# Single swaps in a minibinder against a Bacillales post-transcriptional regulator

The binder covers a mostly helical surface on a post-transcriptional regulator from Bacillales. Two stretches of the target chain form this surface, which mixes nonpolar side chains with polar and charged ones. The binder, an 80-residue minibinder, meets it mainly through its second and third helices.

Target sequence: MQIPFFGLYEKVQLILTNKIEEFHYYGYDSITEQDLWKYCIDKVWRKRDVQNMRLHELTAGIFGATASEVLSYMQIKDFKRNELNLKLSNEELQGLFHPLKE

Starting binder sequence: PTLLEEVDRRIAELEAEERAYIEATGEPGSIAEPLDAYLEEVLERVREQGLAVPPFVPAVVEVFLRAAARSAERRARARQ

Predicted starting complex, target first:
């Protein structure tokens, strides 16, 4: 499954679509419904058991999201992914040498 | 009657039931389950009826969110 909690995603898809249209209206065209959904799961509901959340709670989280918060989340996620890839390259080189500082 | 008028009426009914429960028992009530069930039904009808235009969806959502907030306030007061 590509979309986490797909059954819940379907139930709130109209809310996600409407929110994305709001973001596009203000010029944030790069944010997708899946970006918004992942942002909510990873940041807004970080400490929640999402599978057991009530529909109105999901709706409130999505309705209250801002484009700046979602963009910040997306940038941090991309930075961490790039940092991990850099560490893997260093570990490939470490297979030939043993740096003491890492 | 419009869908929004119908939603307003149905939510008022749910809230009246919650208030009656609190008054009769002194216990905090909750309309979370019936509110969720009704929201899901309304969103499906909005999609099927082609009412998913930008200004209508926020209007519907706000009605449900206001109802959830009022219910939370009633629960908090009942626990005092």
């Amino acid at each position: 499954m590509q979309i986490p909690f797909f059954g819940l995603y379907e139930k709130v898809q109209l809310i996600l679509t409407n929110k994305i249209e709001e973001f596009h209206y203000y010029g944030y065209d790069s944010i997708t419904e899946q970006d918004l959904w992942k942002y909510c799961i990873d940041k807004v509901w970080r400490k929640r058991d999402v599978q057991n959340m009530r529909l109105h709670e999901l709706t409130a989280g999505i309705f209250g999201a801002t484009a700046s918060e979602v963009l910040s989340y997306m940038q941090i996620k991309d930075f961490k992914r790039n940092e991990l890839n850099l560490k893997l390259s260093n570990e490939e080189l470490q297979g030939l040498f043993h740096p003491l500082k890492e | 009657p419009t869908l929004l008028e119908e939603v307003d009426r149905r939510i008022a009914e749910l809230e009246a039931e919650e208030r009656a429960y609190i008054e009769a028992t002194g216990e905090p009530g909750s309309i979370a389950e019936p509110l969720d069930a009704y929201l899901e039904e309304v969103l499906e009808r909005v999609r099927e009826q082609g009412l998913a235009v930008p200004p209508f969806v926020p209007a519907v959502v706000e009605v449900f969110l206001r109802a959830a907030a009022r219910s939370a306030e009633r629960r908090a007061r009942a626990r005092q």

All structures and outcomes here are computed predictions, not laboratory measurements. Each round makes one swap in the binder and compares the variant with the template, the best design up to that point.

## 1. Val61→Ile

Val61, in binder helix 3, rests against target Thr59 and Phe63. In this model, Val61→Ile appears to leave the binder better at binding the target.

Ile61 keeps the contact with Phe63 and touches target Ile15 in place of Thr59, while binder Asp36 loses a hydrogen bond to the backbone of target Leu55. The extra carbon probably helps the side chain span the two stretches of the site. Ile61 enters the template.

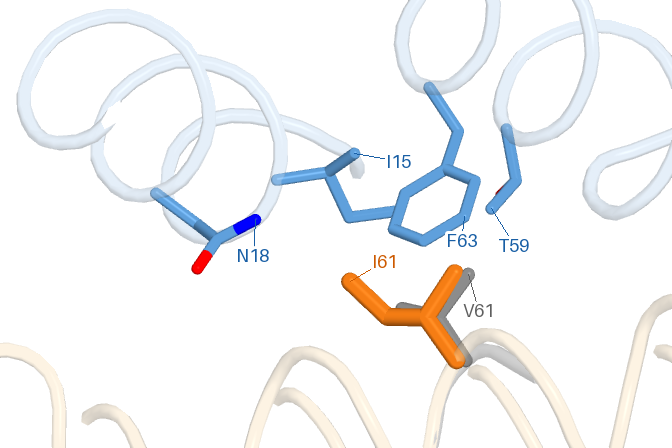
Val61→Ile, with the old side chain in gray, the new one in orange, and target Ile15, Asn18, Thr59 and Phe63 in blue. These views use one predicted model apiece and draw its polar contacts as dashes; a bond that most other predictions lack is treated as absent in the text.

## 2. Ala68→Thr

Ala68, farther along helix 3, touches target His56. The predicted outcome of Ala68→Thr is a complex of about the same stability.

Thr68 also touches His56, and binder Ala32 loses its contact with target Arg54. The added hydroxyl forms no hydrogen bond to the target, which may explain the lack of benefit. The template keeps Ala68.

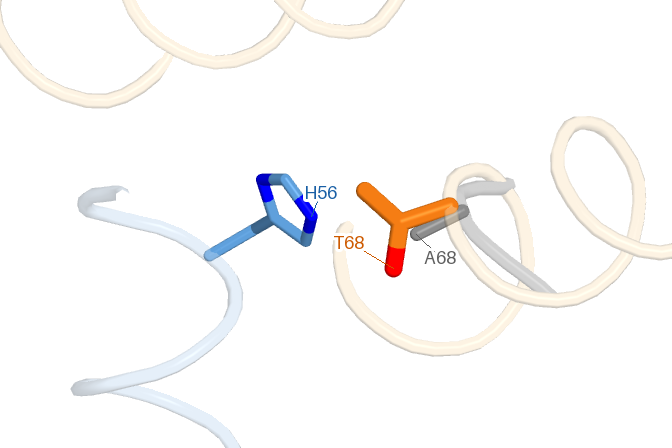
Ala68→Thr beside target His56.

## 3. Glu40→Asp

In the template, Glu40 of helix 2 lies against target Leu55. Incorporating Glu40→Asp is expected to reduce affinity.

Asp40 forms a salt bridge with target Lys11 but no longer touches Leu55. The new ion pair, which must compete with water, may be worth less than the packing of the longer side chain. Glu40 stays.

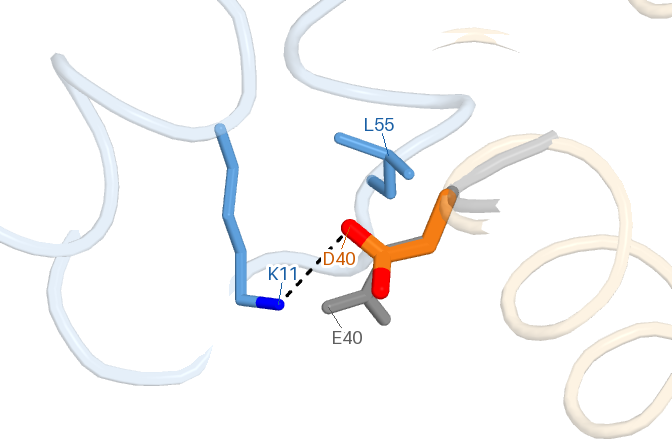
Glu40→Asp with target Lys11 and Leu55.

## 4. Ala32→Asp

Ala32, in helix 2, contacts target Arg54. Against the target, the Ala32→Asp variant is predicted to perform far better than the template.

Asp32 retains that contact, adds a salt bridge to Arg54 and reaches target His56. Binder Asp36 already pairs with the same arginine, so the gain plausibly comes from giving its positive charge a second acidic partner without giving up any packing. Asp32 is carried forward.

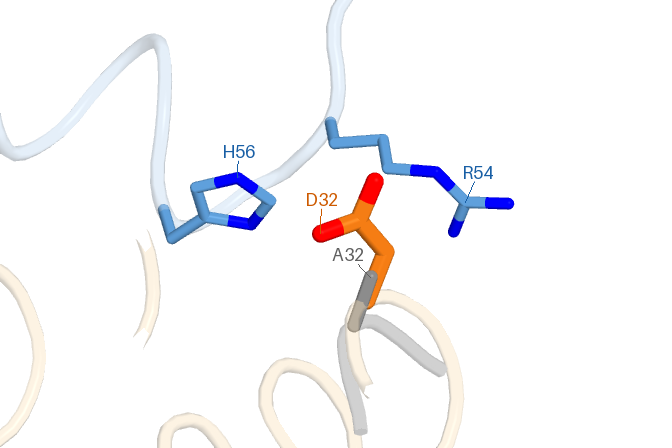
Ala32→Asp with target Arg54 and His56.

## 5. Asp36→Thr

Asp36, a turn along helix 2, forms a salt bridge with target Arg54, touches Leu55 and His56, and hydrogen-bonds to both the backbone and the side chain of His56. When binding is modelled for Asp36→Thr, the variant binds far less strongly than the template.

The variant cannot be placed reliably on the target, so its contacts are unknown. Threonine is uncharged and branches close to the backbone, and presumably cannot reproduce the carboxylate's network. Asp36 is retained.

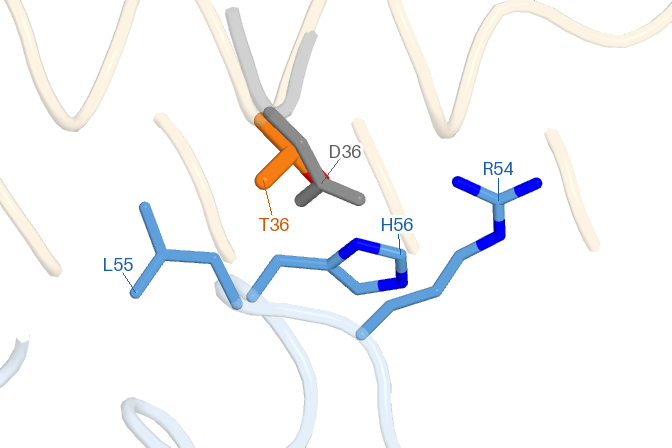
Asp36→Thr, with the variant laid onto the template's pose beside target Arg54, Leu55 and His56.

## 6. Leu65→Met

Leu65, in helix 3, sits against target Thr59, Ala60 and Phe63. Swapping in methionine is predicted to make the design a far weaker binder.

Met65 keeps Thr59 and Ala60 but trades Phe63 for His56. Binder Asp32 gains a hydrogen bond to that histidine as Asp36 loses its packing there, and binder Leu43 picks up target Leu14. Branched leucine probably fits beside Phe63 in a way that flexible methionine does not. Leu65 stays.

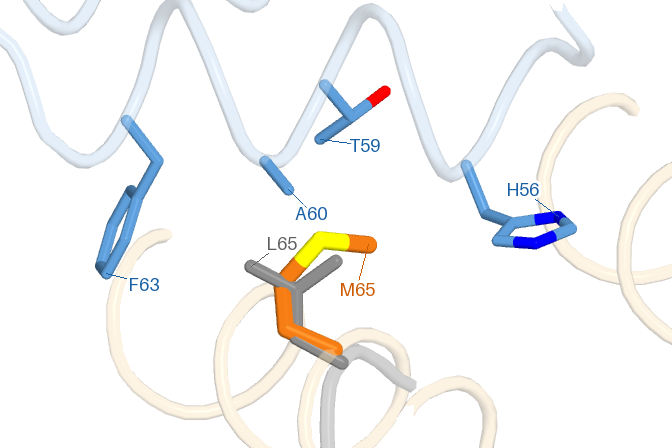
Leu65→Met among target His56, Thr59, Ala60 and Phe63.

## 7. Leu39→Phe

Leu39, in helix 2, lies against target Leu55 and His56. In the model, Leu39→Phe appears to leave the binder worse at binding the target.

Phe39 touches Leu55 and target Thr59 but not His56, and binder Asp32 loses its His56 contact too. The bulkier ring seems to loosen the fit around the histidine. The template keeps Leu39.

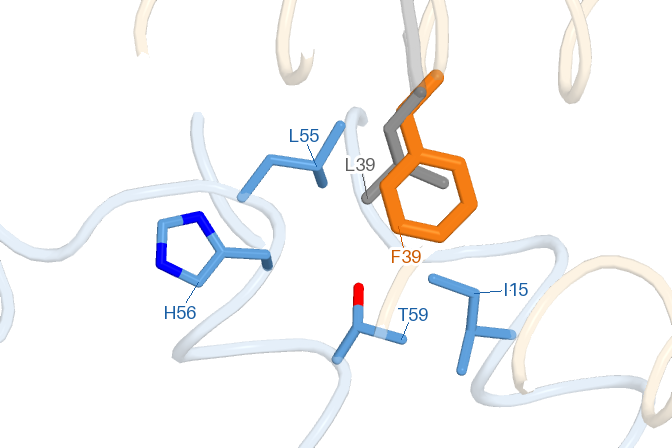
Leu39→Phe with target Ile15, Leu55, His56 and Thr59.

## 8. Arg47→Tyr

Arg47, in helix 2, only grazes target Leu14. The computed outcome of Arg47→Tyr is a strongly destabilized complex.

Tyr47 makes similarly faint contact with Leu14, so the contacts do not explain this loss. Arg47 is retained.

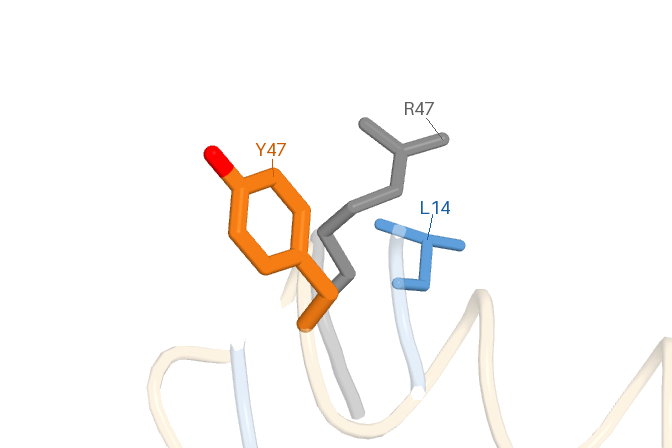
Arg47→Tyr near target Leu14, with the old binder laid onto the new pose.

## 9. Val53→Glu

Val53, in the loop between helices 2 and 3, makes marginal contact with target Asn18. Incorporating Val53→Glu is not expected to alter affinity appreciably.

Glu53 has no consistent partner on the target. Its charge probably faces solvent, where it neither helps nor hinders. Val53 stays.

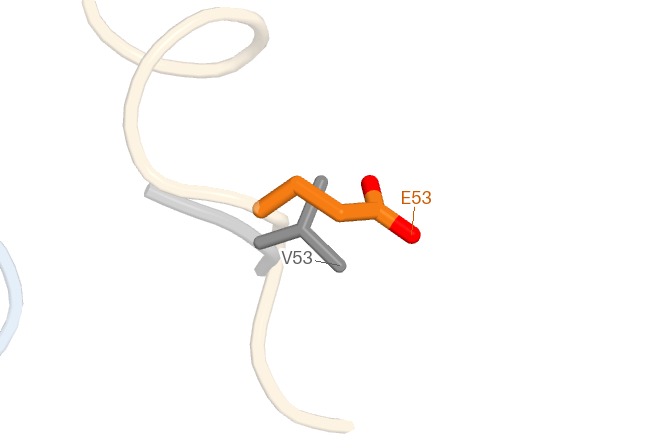
Val53→Glu, with no target residue close enough to be drawn.

## 10. Val46→Ile

Val46, in helix 2, rests on target Leu14. The Val46→Ile variant is predicted to perform better against the target than the template does.

Ile46 has the same partner, and binder Val53 gains a contact with target Glu21. The larger side chain may cover Leu14 more fully or help seat the nearby loop. Ile46 joins the template.

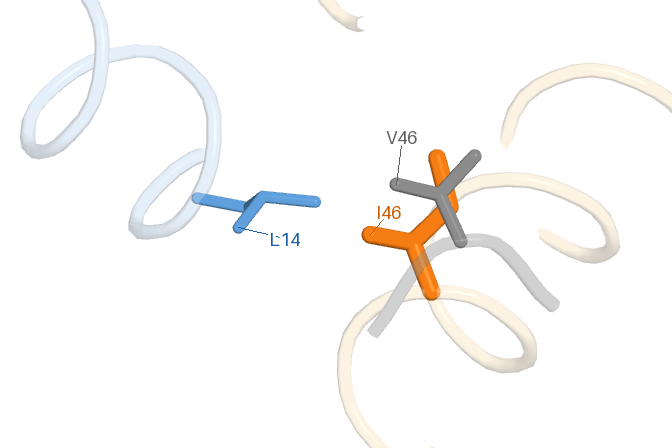
Val46→Ile beside target Leu14.

## 11. Asp32→Ala

Asp32 of helix 2 touches target Arg54 and His56 and forms a salt bridge with the arginine. Assessed for binding, the Asp32→Ala variant is predicted to hold the target less strongly than the template.

Ala32 still touches Arg54, but the salt bridge and the His56 contact disappear. This mirrors round 4 and supports the inference that those interactions account for the advantage of aspartate. Asp32 remains.

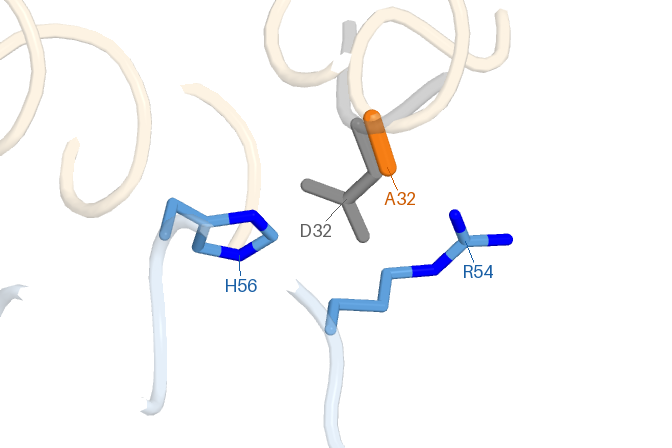
Asp32→Ala with target Arg54 and His56.

## 12. Leu43→Met

In the template, Leu43 of helix 2 contacts target Ile15. Swapping in methionine is expected to give a roughly equally good binder.

Met43 reaches target Leu14 and Leu55 as well as Ile15, while binder Val53 loses target Glu21. This nonpolar patch seems to accept either side chain, and touching more residues brings no evident advantage. The template keeps Leu43.

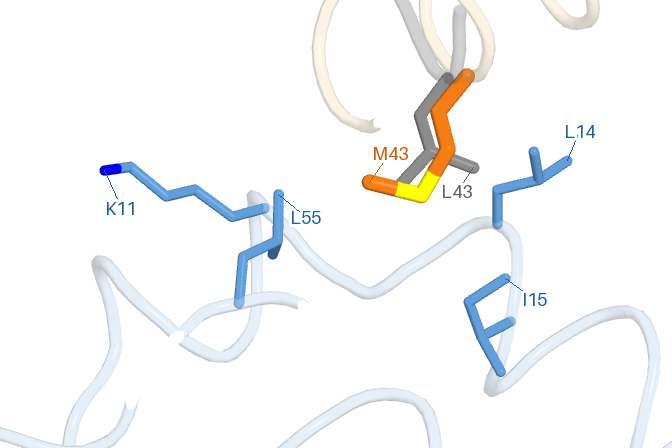
Leu43→Met among target Lys11, Leu14, Ile15 and Leu55.

## 13. Pro58→Asn

Pro58, early in helix 3, lies against target Asn18 and Phe63. As modelled, Pro58→Asn appears to leave the binder better at binding the target.

Asn58 stays against Phe63 and hydrogen-bonds to target Asn18 and Glu22. Binder Pro54 gains a contact with Asn18, and Val53 loses target Glu21. The amide likely suits this polar end of the site, offering hydrogen bonds that a proline ring cannot. Asn58 is carried forward.

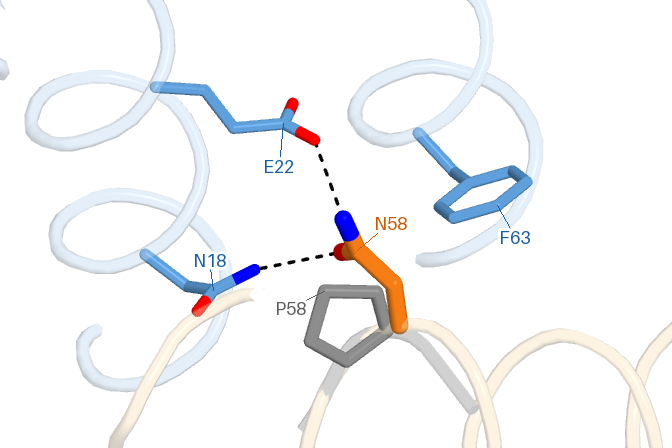
Pro58→Asn with target Asn18, Glu22 and Phe63.

## 14. Asp36→Ile

Asp36 of helix 2 still pairs with target Arg54, touches Leu55 and His56, and hydrogen-bonds to His56. The predicted outcome of Asp36→Ile is a much less stable complex.

No dependable binding arrangement emerges. Isoleucine offers neither a charge nor side-chain hydrogen bonds, so loss of the polar network is again the likely cause. Asp36 stays.

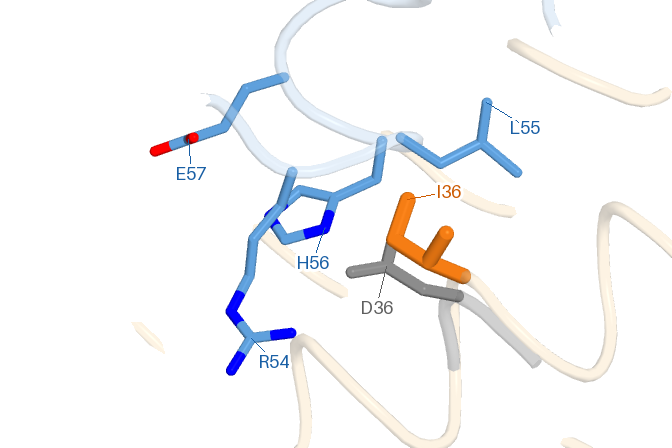
Asp36→Ile, with the variant laid onto the template's pose beside target Arg54, Leu55, His56 and Glu57.

## 15. Leu43→Arg

Leu43, in helix 2, makes a nonpolar contact with target Ile15. Incorporating Leu43→Arg is expected to reduce affinity sharply.

Arg43 leaves Ile15, touches target Leu14 and hydrogen-bonds to the backbone of target Lys11. Binder Asp36 and Leu39 both lose their packing against target His56, and Asp36 also loses its hydrogen bond to that side chain. Since methionine is tolerated here, the likely problem is a larger, charged group on a nonpolar patch. Leu43 is retained.

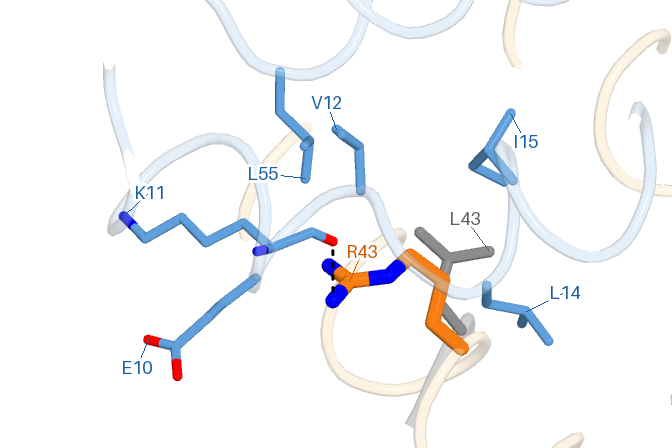
Leu43→Arg with target Glu10, Lys11, Val12, Leu14, Ile15 and Leu55.

## 16. Asp36→Tyr

Asp36 links helix 2 to target Arg54, Leu55 and His56 as before. When binding is computed for Asp36→Tyr, the variant binds far less strongly than the template.

The binder shifts on the target. Tyr36 contacts target Lys11, Val12, Ile15 and Leu55 and hydrogen-bonds to the Lys11 backbone. Binder Glu40 and Leu43 gain target Leu14, and Arg47 forms a salt bridge with target Glu21. However, binder Asp32 no longer rests on Arg54, and Leu39 leaves Leu55 and His56. The new contacts apparently cannot replace the aspartate's network, and the template is unchanged.

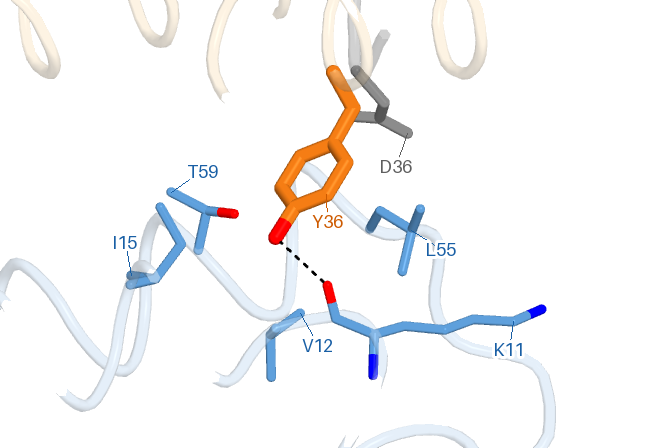
Asp36→Tyr with target Lys11, Val12, Ile15, Leu55 and Thr59, the old binder being laid onto the new pose.

## The best design and what the target favors

The best design overall is the round 13 variant, which carries Ala32→Asp, Val46→Ile, Pro58→Asn and Val61→Ile. It is predicted to bind far better than the starting design, and its interface is modelled with confidence.

Final binder sequence: PTLLEEVDRRIAELEAEERAYIEATGEPGSIDEPLDAYLEEVLERIREQGLAVPPFVNAVIEVFLRAAARSAERRARARQ

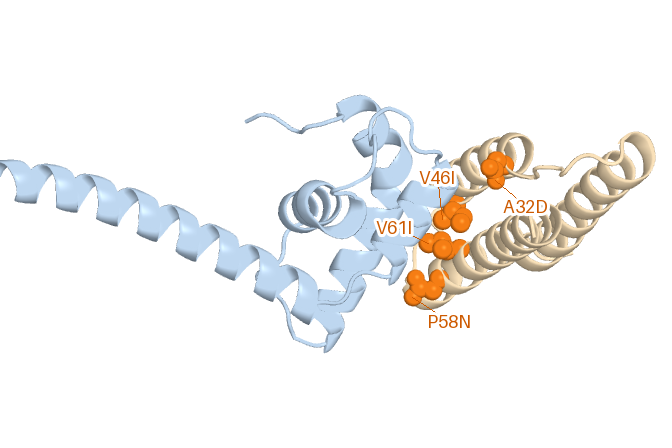
The whole final complex, with the target in pale blue, the binder in pale orange and the side chains that differ from the start as orange spheres.

The predictions favor aspartates at binder positions 32 and 36, facing target Arg54 and His56. Position 36 looks especially demanding, as threonine, isoleucine and tyrosine all fare far worse. At the other end of the site, they favor an amide at position 58 that can hydrogen-bond to target Asn18 and Glu22.

Between these polar groups, the predictions favor aliphatic side chains of the right shape: Leu39 against target Leu55 and His56, leucine or methionine at 43 against Ile15, Ile46 against Leu14, Ile61 between Ile15 and Phe63, and Leu65 against Thr59, Ala60 and Phe63. Binder positions 53 and 68 tolerate the one swap tried at each.

The predictions argue against phenylalanine at binder position 39, the shorter acid at 40, arginine at 43, methionine at 65 and, for unclear reasons, tyrosine at 47. In these models, a new salt bridge or hydrogen bond tends to help when the swapped residue keeps its main packing contact, and not when it gives that contact up.